# Nanobody design against a YdhG-like protein

The target is a YdhG-like domain-containing protein from Pseudomonadota.

Target sequence: MAEPKTKPTSQSLADFLAGQPDARRRDCEAIDAMMREASGEPAVMWGAIVGYGRYLAPRADGSAYEWPMIGFSPRKQALVLYLMADFEQQAALLSKVGKHTTSKACLYIKRLSDVDAGVLRQMIERSVAAMEPRRIR

Starting nanobody, numbered sequentially along the chain: QVQLQESGGGLVQAGGSLRLSCAASGILLSEASVAWYRQTPGKQRERIAIIFESGLIAYVDSVKGRFTISRDDAKNTMYLQMNSLIPEDTAVYYCNLATTDRGIPSSFWGRGTQVTVSS

Predicted structure:
């Protein structure tokens, strides 16, 4: 049975963010606070993804692997938010959130200041709520 | 100073009901995410129900349909109505408030109230 491609590591969020420019680091810290509050989970590094909580994700062959319920990753061109569930059902919030693009379960923003923080918090909260039944403890 | 006080725990037979209360002072529940956690000996605390700041409500699968979280903003009190109780619901139940003010998260806990469900 194949192992998951990405697994949690022991790297701290603070160490991971140490290399970010100050403005990007502050944005990441604000997103971390929202995701910790919504998930009730600490940040755990999964490679370059900051993840919160865990669920069993299915593979096509019927096996499963552990994956973070929600997360984010600072990339060169964008902050990527991994909002794994209900993107289709979040269309109204997407229309109100501000400057963004999307791909499957990912929301891409340049800066936190480009978006409405309250709308973003609601999107994070809805993603956690949708994943709650599948959360691994 | 923030204080949370749970009440309403006790002994109940399987199939029965209990209503837990959590009275808050020093913080408005309407300005926070409010949640119920439970803990059995030797295990980590588990969040079982939450009202997010947005008002959205979520439950873990093991209590969905049986438990109802609610909030009375006028009394600054939240509740957990627990119906169709089973022995596996035996735990210490804690209320929790969480808020993020200016990017600084804060979390507050009550002392806990014991719920024991006999078969």
């Amino acid at each position: 049975m194949a192992e998951p491609k990405t697994k949690p590591t022991s790297q701290s969020l603070a160490d991971f963010l140490a290399g970010q420019p100050d403005a990007r680091r502050r944005d990441c810290e604000a997103i971390d606070a929202m995701m910790r509050e919504a998930s009730g989970e600490p940040a755990v590094m999964w490679g370059a993804i900051v993840g919160y909580g865990r669920y069993l994700a299915p593979r096509a062959d019927g096996s499963a692997y552990e994956w973070p319920m929600i997360g984010f990753s600072p990339r060169k061109q964008a902050l990527v938010l991994y909002l794994m569930a209900d993107f289709e059902q979040q269309a109204a919030l997407l229309s109100k959130v501000g400057k963004h693009t999307t791909s499957k379960a990912c929301l891409y923003i340049k800066r936190l200041s480009d978006v409405d923080a309250g709308v973003l918090r609601q999107m994070i909260e809805r993603s956690v709520a949708a994943m709650e039944p599948r959360r691994i403890r | 100073q923030v204080q949370l006080q749970e009440s309403g725990g006790g002994l109940v037979q399987a199939g029965g009901s209990l209503r837990l209360s959590c009275a808050a002072s020093g913080i408005l529940l309407s300005e926070a995410s409010v949640a119920w956690y439970r803990q059995t000996p030797g295990k980590q605390r588990e969040r079982i129900a939450i009202i997010f700041e947005s008002g959205l409500i979520a439950y873990v699968d093991s209590v969905k349909g049986r438990f109802t979280i609610s909030r009375d903003d006028a009394k600054n009190t939240m509740y957990l109505q627990m119906n169709s109780l089973i022995p596996e619901d035996t735990a210490v139940y804690y209320c929790n408030l969480a808020t993020t003010d200016r990017g600084i998260p804060s979390s507050f806990w009550g002392r806990g109230t014991q719920v024991t469900v006999s078969s």

All structures here are computed, and the effects on binding are predictions that no experiment has tested.

## Positions in CDR3 and CDR2

The first variant has glycine in place of the nanobody's Arg102, and the modelled interface deteriorates. This CDR3 arginine has no steady target contact, yet the variant cannot be placed confidently on the target. No lost contact explains this, though glycine may loosen the loop. The starting design remains the baseline.

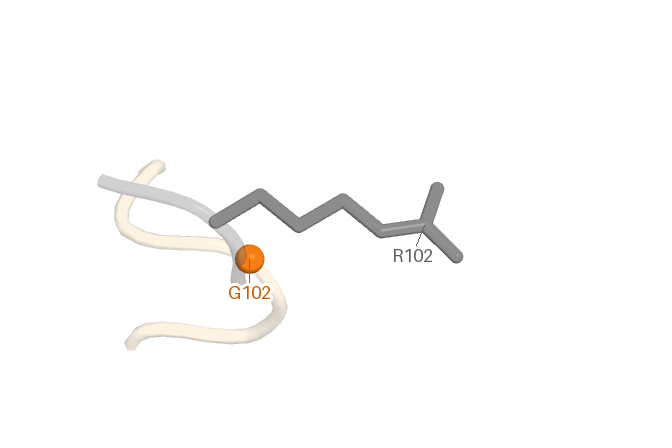
Glycine in place of Arg102, with the old side chain gray and the new one orange; target residues, blue in these close-ups, are too distant to appear. These views use one predicted model apiece and draw its polar contacts as dashes; a bond that most other predictions lack is treated as absent in the text.

With methionine in place of Tyr59 in CDR2, the modelled interface is essentially unchanged. Both residues only graze the target's Glu132, so the aromatic ring seems to matter little. The baseline keeps tyrosine.

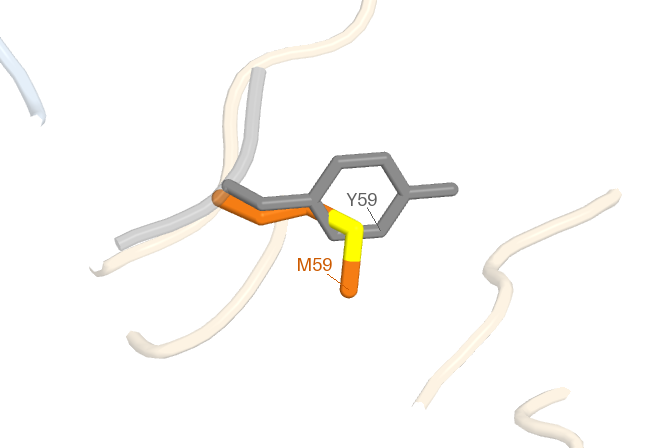
Methionine in place of Tyr59, with no target residue near enough to draw.

The next variant combines asparagine in place of Phe52, glutamine in place of Glu53 and proline in place of Ala98. The modelled interface deteriorates, and the set is dropped. In the baseline's CDR2, Phe52 packs against the target's Ala38, Glu125 and Val128, and Glu53 lies near the like-charged Glu37, which Ala98 of CDR3 just brushes. The variant has no reliable pose. Losing the phenyl ring is a plausible cause, but the three effects cannot be separated.

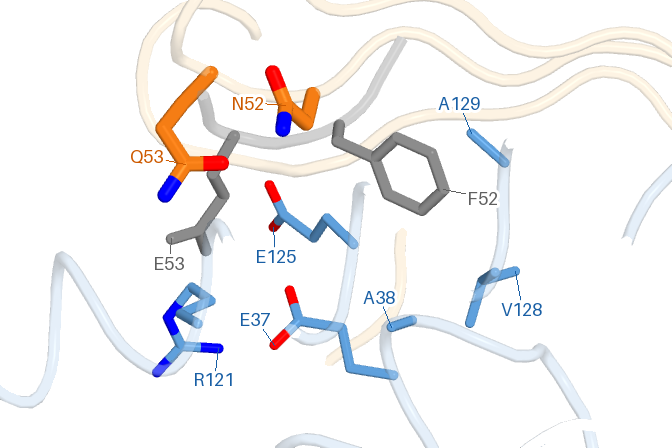
Asparagine in place of Phe52 and glutamine in place of Glu53, overlaid on the baseline pose near target Glu37, Ala38, Arg121, Glu125 and Val128.

Glycine in place of Ser54, methionine in place of Leu56 and aspartate in place of Ala98 together make the modelled interface deteriorate sharply. Ser54 normally rests on the target's Gln122 and hydrogen-bonds to Glu125, while Leu56 lies against Arg126 and Ala129. Glycine removes the hydroxyl, and aspartate could bring negative charge near the target's Glu37. Either might explain the uncertain placement, and none of these substitutions is kept.

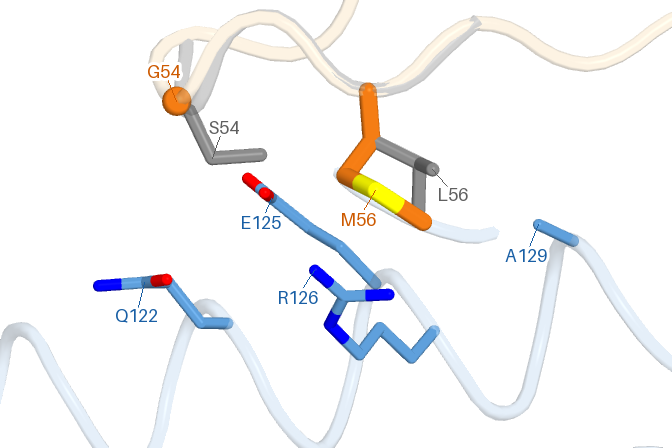
Glycine in place of Ser54 and methionine in place of Leu56, overlaid on the baseline pose beside target Gln122, Glu125, Arg126 and Ala129.

## CDR3 along the helix bearing Ala30 and Glu37

Asparagine in place of Gly103 improves the modelled interface. Glycine hardly reaches the target's Ala33, whereas asparagine packs against Ala30, apparently giving the loop a foothold on this helix. This variant becomes the baseline.

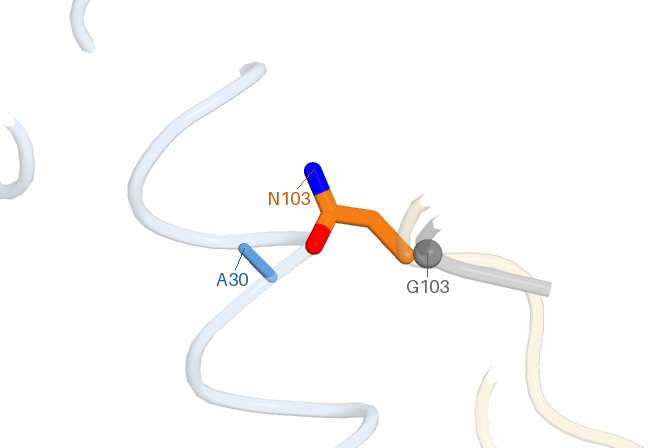
Asparagine in place of Gly103, next to target Ala30.

The modelled interface deteriorates with serine in place of Thr99. Threonine makes only glancing contact with the target's Glu37, which does little to explain why the variant lacks a dependable pose. Its branched side chain may help shape this version of the loop, and it stays.

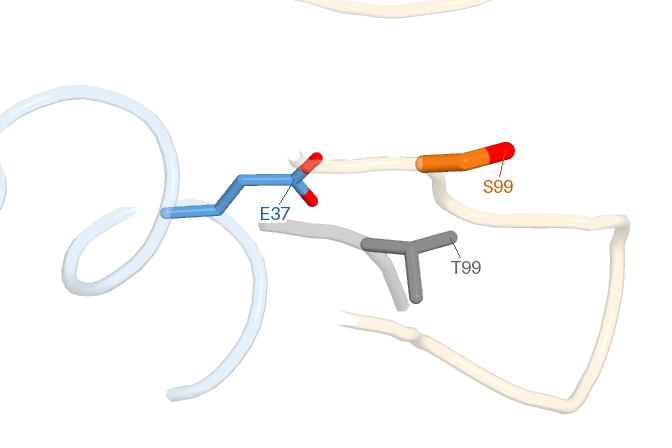
Serine in place of Thr99, near target Glu37.

Isoleucine in place of Pro105 also makes the modelled interface deteriorate. Proline rests on the target's Arg36 in this baseline, and isoleucine extends the packing to Ala33 and Glu37. Wider contact is evidently not sufficient, and the contacts leave the decline unexplained. Proline is retained.

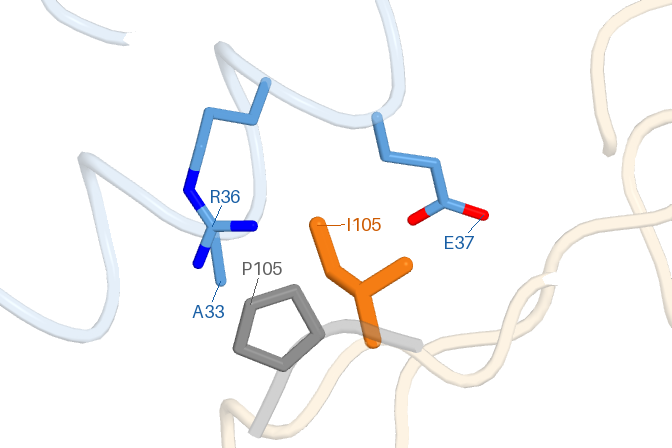
Isoleucine in place of Pro105, against target Ala33, Arg36 and Glu37.

## Around Phe52 and Ser33

With tyrosine in place of Phe52, the modelled interface deteriorates severely. The baseline ring sits against the target's Ala38, Glu125 and Val128, while the variant finds no convincing position. Tyrosine adds only a hydroxyl, which suggests that this largely nonpolar site lacks room or a partner for it. Phenylalanine stays.

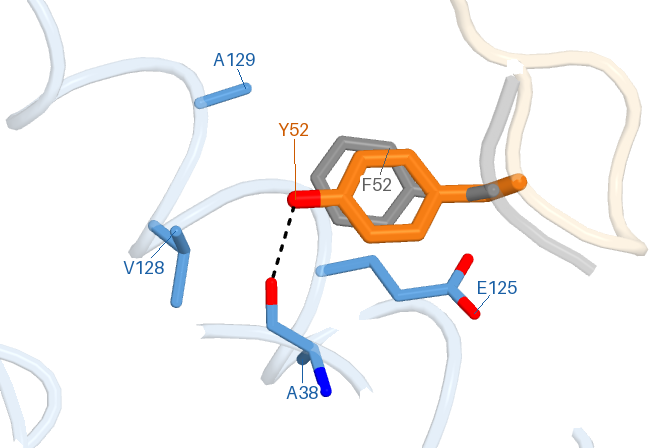
Tyrosine in place of Phe52, among target Ala38, Glu125, Val128 and Ala129.

Another variant carries threonine in place of Ile50, leucine in place of Phe52 and serine in place of Asn103. The modelled interface deteriorates greatly, and the baseline stands. Ile50 in CDR2 only skims the target's Ala38, but Phe52 packs there and Asn103 packs on Ala30. All three side chains shrink and the pose becomes uncertain. Lost packing is a reasonable guess, though no single substitution can be blamed.

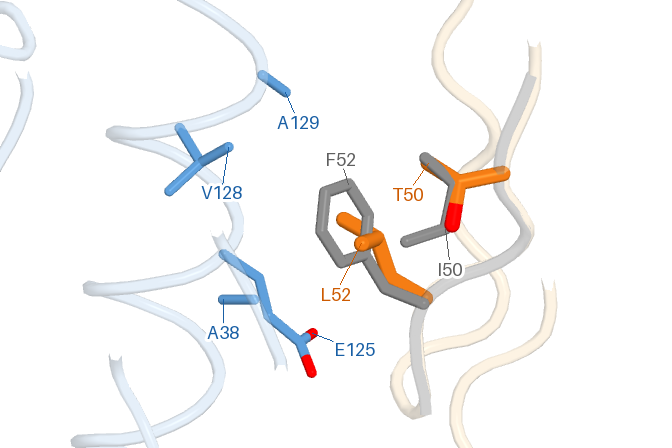
Threonine in place of Ile50 and leucine in place of Phe52, overlaid on the baseline pose near target Ala38, Glu125, Val128 and Ala129.

Arginine in place of Ser33, in CDR1, causes a large deterioration of the modelled interface. Serine hydrogen-bonds to the target's Glu37. Arginine could in principle pair with that acid, but no trustworthy pose emerges, probably because it is too bulky for the space. Serine is kept.

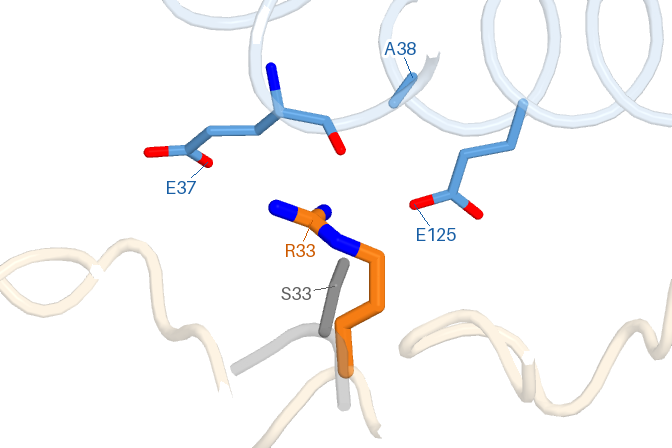
Arginine in place of Ser33, near target Glu37, Ala38 and Glu125.

## The CDR3 tip and the flanks of CDR2

Given tyrosine in place of Asn103, the modelled interface deteriorates. Asparagine packs on the target's Ala30, whereas the tyrosine variant cannot be positioned with confidence. A broad, rigid ring may fit poorly here, and the baseline is unchanged.

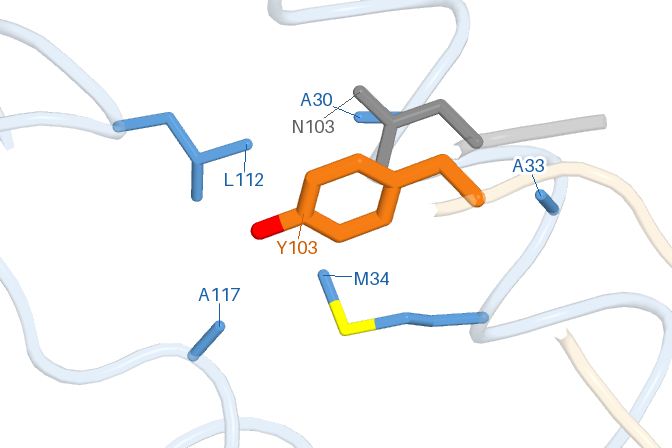
Tyrosine in place of Asn103, with target Ala30, Ala33, Met34, Leu112 and Ala117.

Glutamine in place of Glu53, this time alone, improves the modelled interface. In this baseline the glutamate forms a salt bridge with the target's Arg121 but also sits near its Glu37. Neutral glutamine hydrogen-bonds to Arg121, so relief from repulsion seems to outweigh the lost ion pair. The substitution is carried forward.

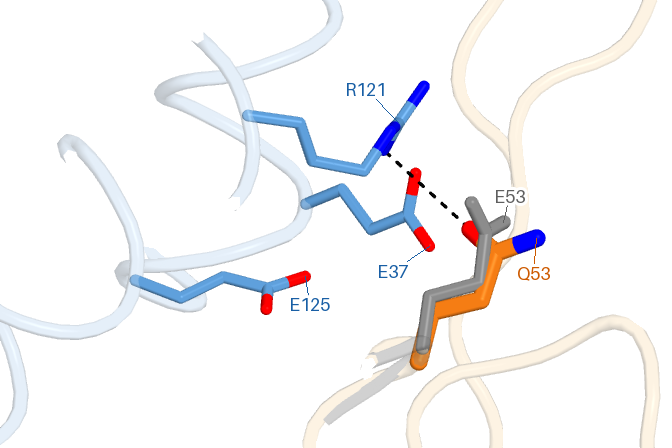
Glutamine in place of Glu53, near target Glu37, Arg121 and Glu125.

With tyrosine in place of Pro105, the modelled interface improves greatly, giving a new baseline. Where proline rests on the target's Arg36, tyrosine covers Ala33, Arg36 and Glu37. Isoleucine reached the same residues on an earlier baseline without benefit, so the flat ring or its hydroxyl may be what suits this surface. Contacts also appear elsewhere: the nanobody's Ser33 packs on Glu37, the Gln53 backbone hydrogen-bonds to Glu125, and Thr100 hydrogen-bonds to the Ala33 backbone. The whole nanobody may be better seated.

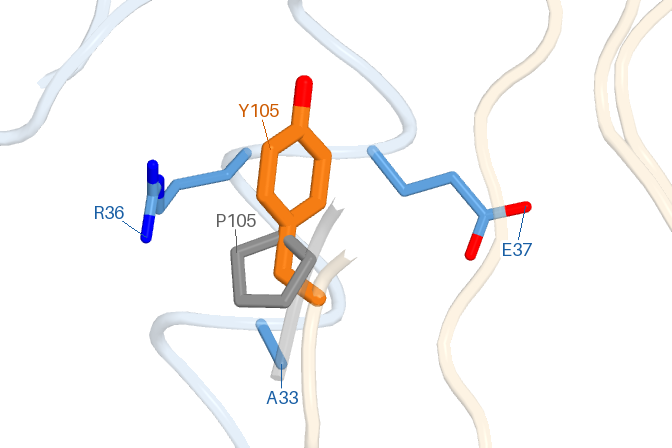
Tyrosine in place of Pro105, against target Ala33, Arg36 and Glu37.

Serine in place of Thr99, glycine in place of Arg102 and arginine in place of Asn103 jointly improve the modelled interface, and all enter the baseline. Ser99 brushes the target's Glu37 as threonine did, and Gly102 lightly touches Ala30 and Ala33, where arginine had no steady partner. Arg103 extends the packing from Ala30 to Arg26 and Glu29 and forms a salt bridge with Glu29, despite the nearby positive charge of Arg25. That reach could explain the gain, but no variant isolates it. Ser99 and Gly102 were each unfavorable alone on earlier baselines, so context may matter.

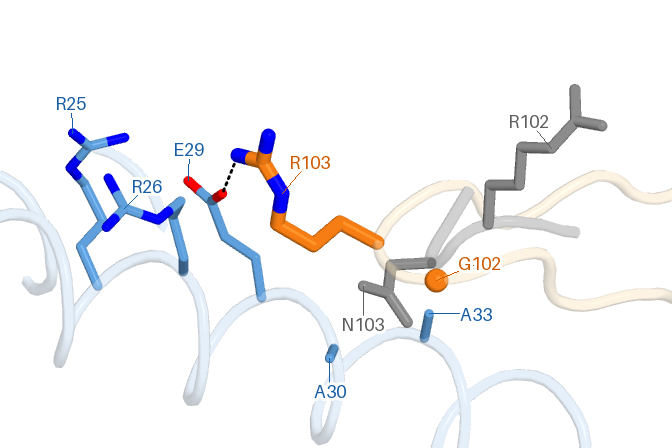
Glycine in place of Arg102 and arginine in place of Asn103, beside target Arg25, Arg26, Glu29, Ala30 and Ala33.

Isoleucine in place of Leu56 leaves the modelled interface about the same. Leucine now packs on the target's Glu125 and Arg126, and isoleucine keeps only Arg126, suggesting some tolerance of shape. Leucine stays.

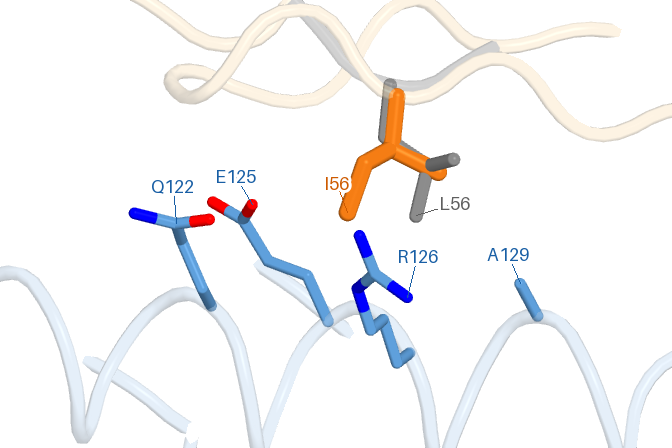
Isoleucine in place of Leu56, near target Gln122, Glu125, Arg126 and Ala129.

## The complete interface

The best design carries Gln53, Ser99, Gly102, Arg103 and Tyr105. Its modelled interface is confidently placed and greatly improved over the start.

Final sequence: QVQLQESGGGLVQAGGSLRLSCAASGILLSEASVAWYRQTPGKQRERIAIIFQSGLIAYVDSVKGRFTISRDDAKNTMYLQMNSLIPEDTAVYYCNLASTDGRIYSSFWGRGTQVTVSS

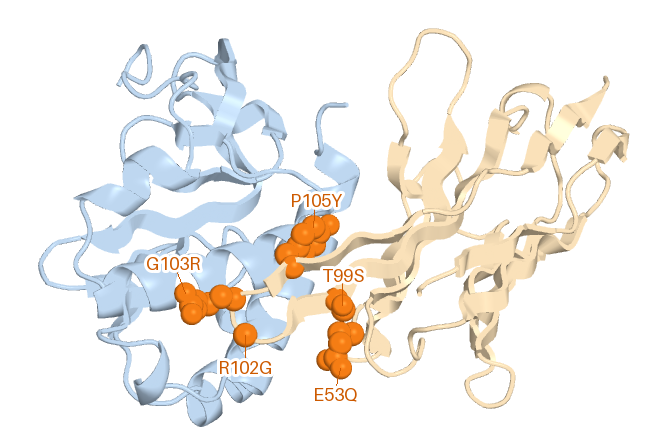
The final complex, with the target pale blue, the nanobody pale orange and the side chains that differ from the start as orange spheres.

On the target's Arg25–Ala38 stretch, the predictions favor tyrosine at nanobody position 105, lying across Ala33, Arg36 and Glu37. The small hydroxyl-bearing residues Ser33 and Thr100 hydrogen-bond to Glu37. Position 103 suits asparagine or, together with Ser99 and Gly102, an arginine reaching Glu29.

Toward the target's Arg121–Ala129 helix, they favor phenylalanine at nanobody position 52, a neutral amide at 53, serine at 54 to bond with Glu125, and an aliphatic side chain at 56. Ala58, Val60 and Asp61 continue the packing along the target's Ala129, Glu132 and Pro133. The framework's Glu46 and Arg47 form salt bridges with Arg137 and Glu132 respectively, though neither was varied.

The predictions disfavor arginine at 33, an acid at 53, tyrosine at 103 and isoleucine at 105. They also argue for leaving Phe52 alone, since even an added hydroxyl carries a large predicted cost.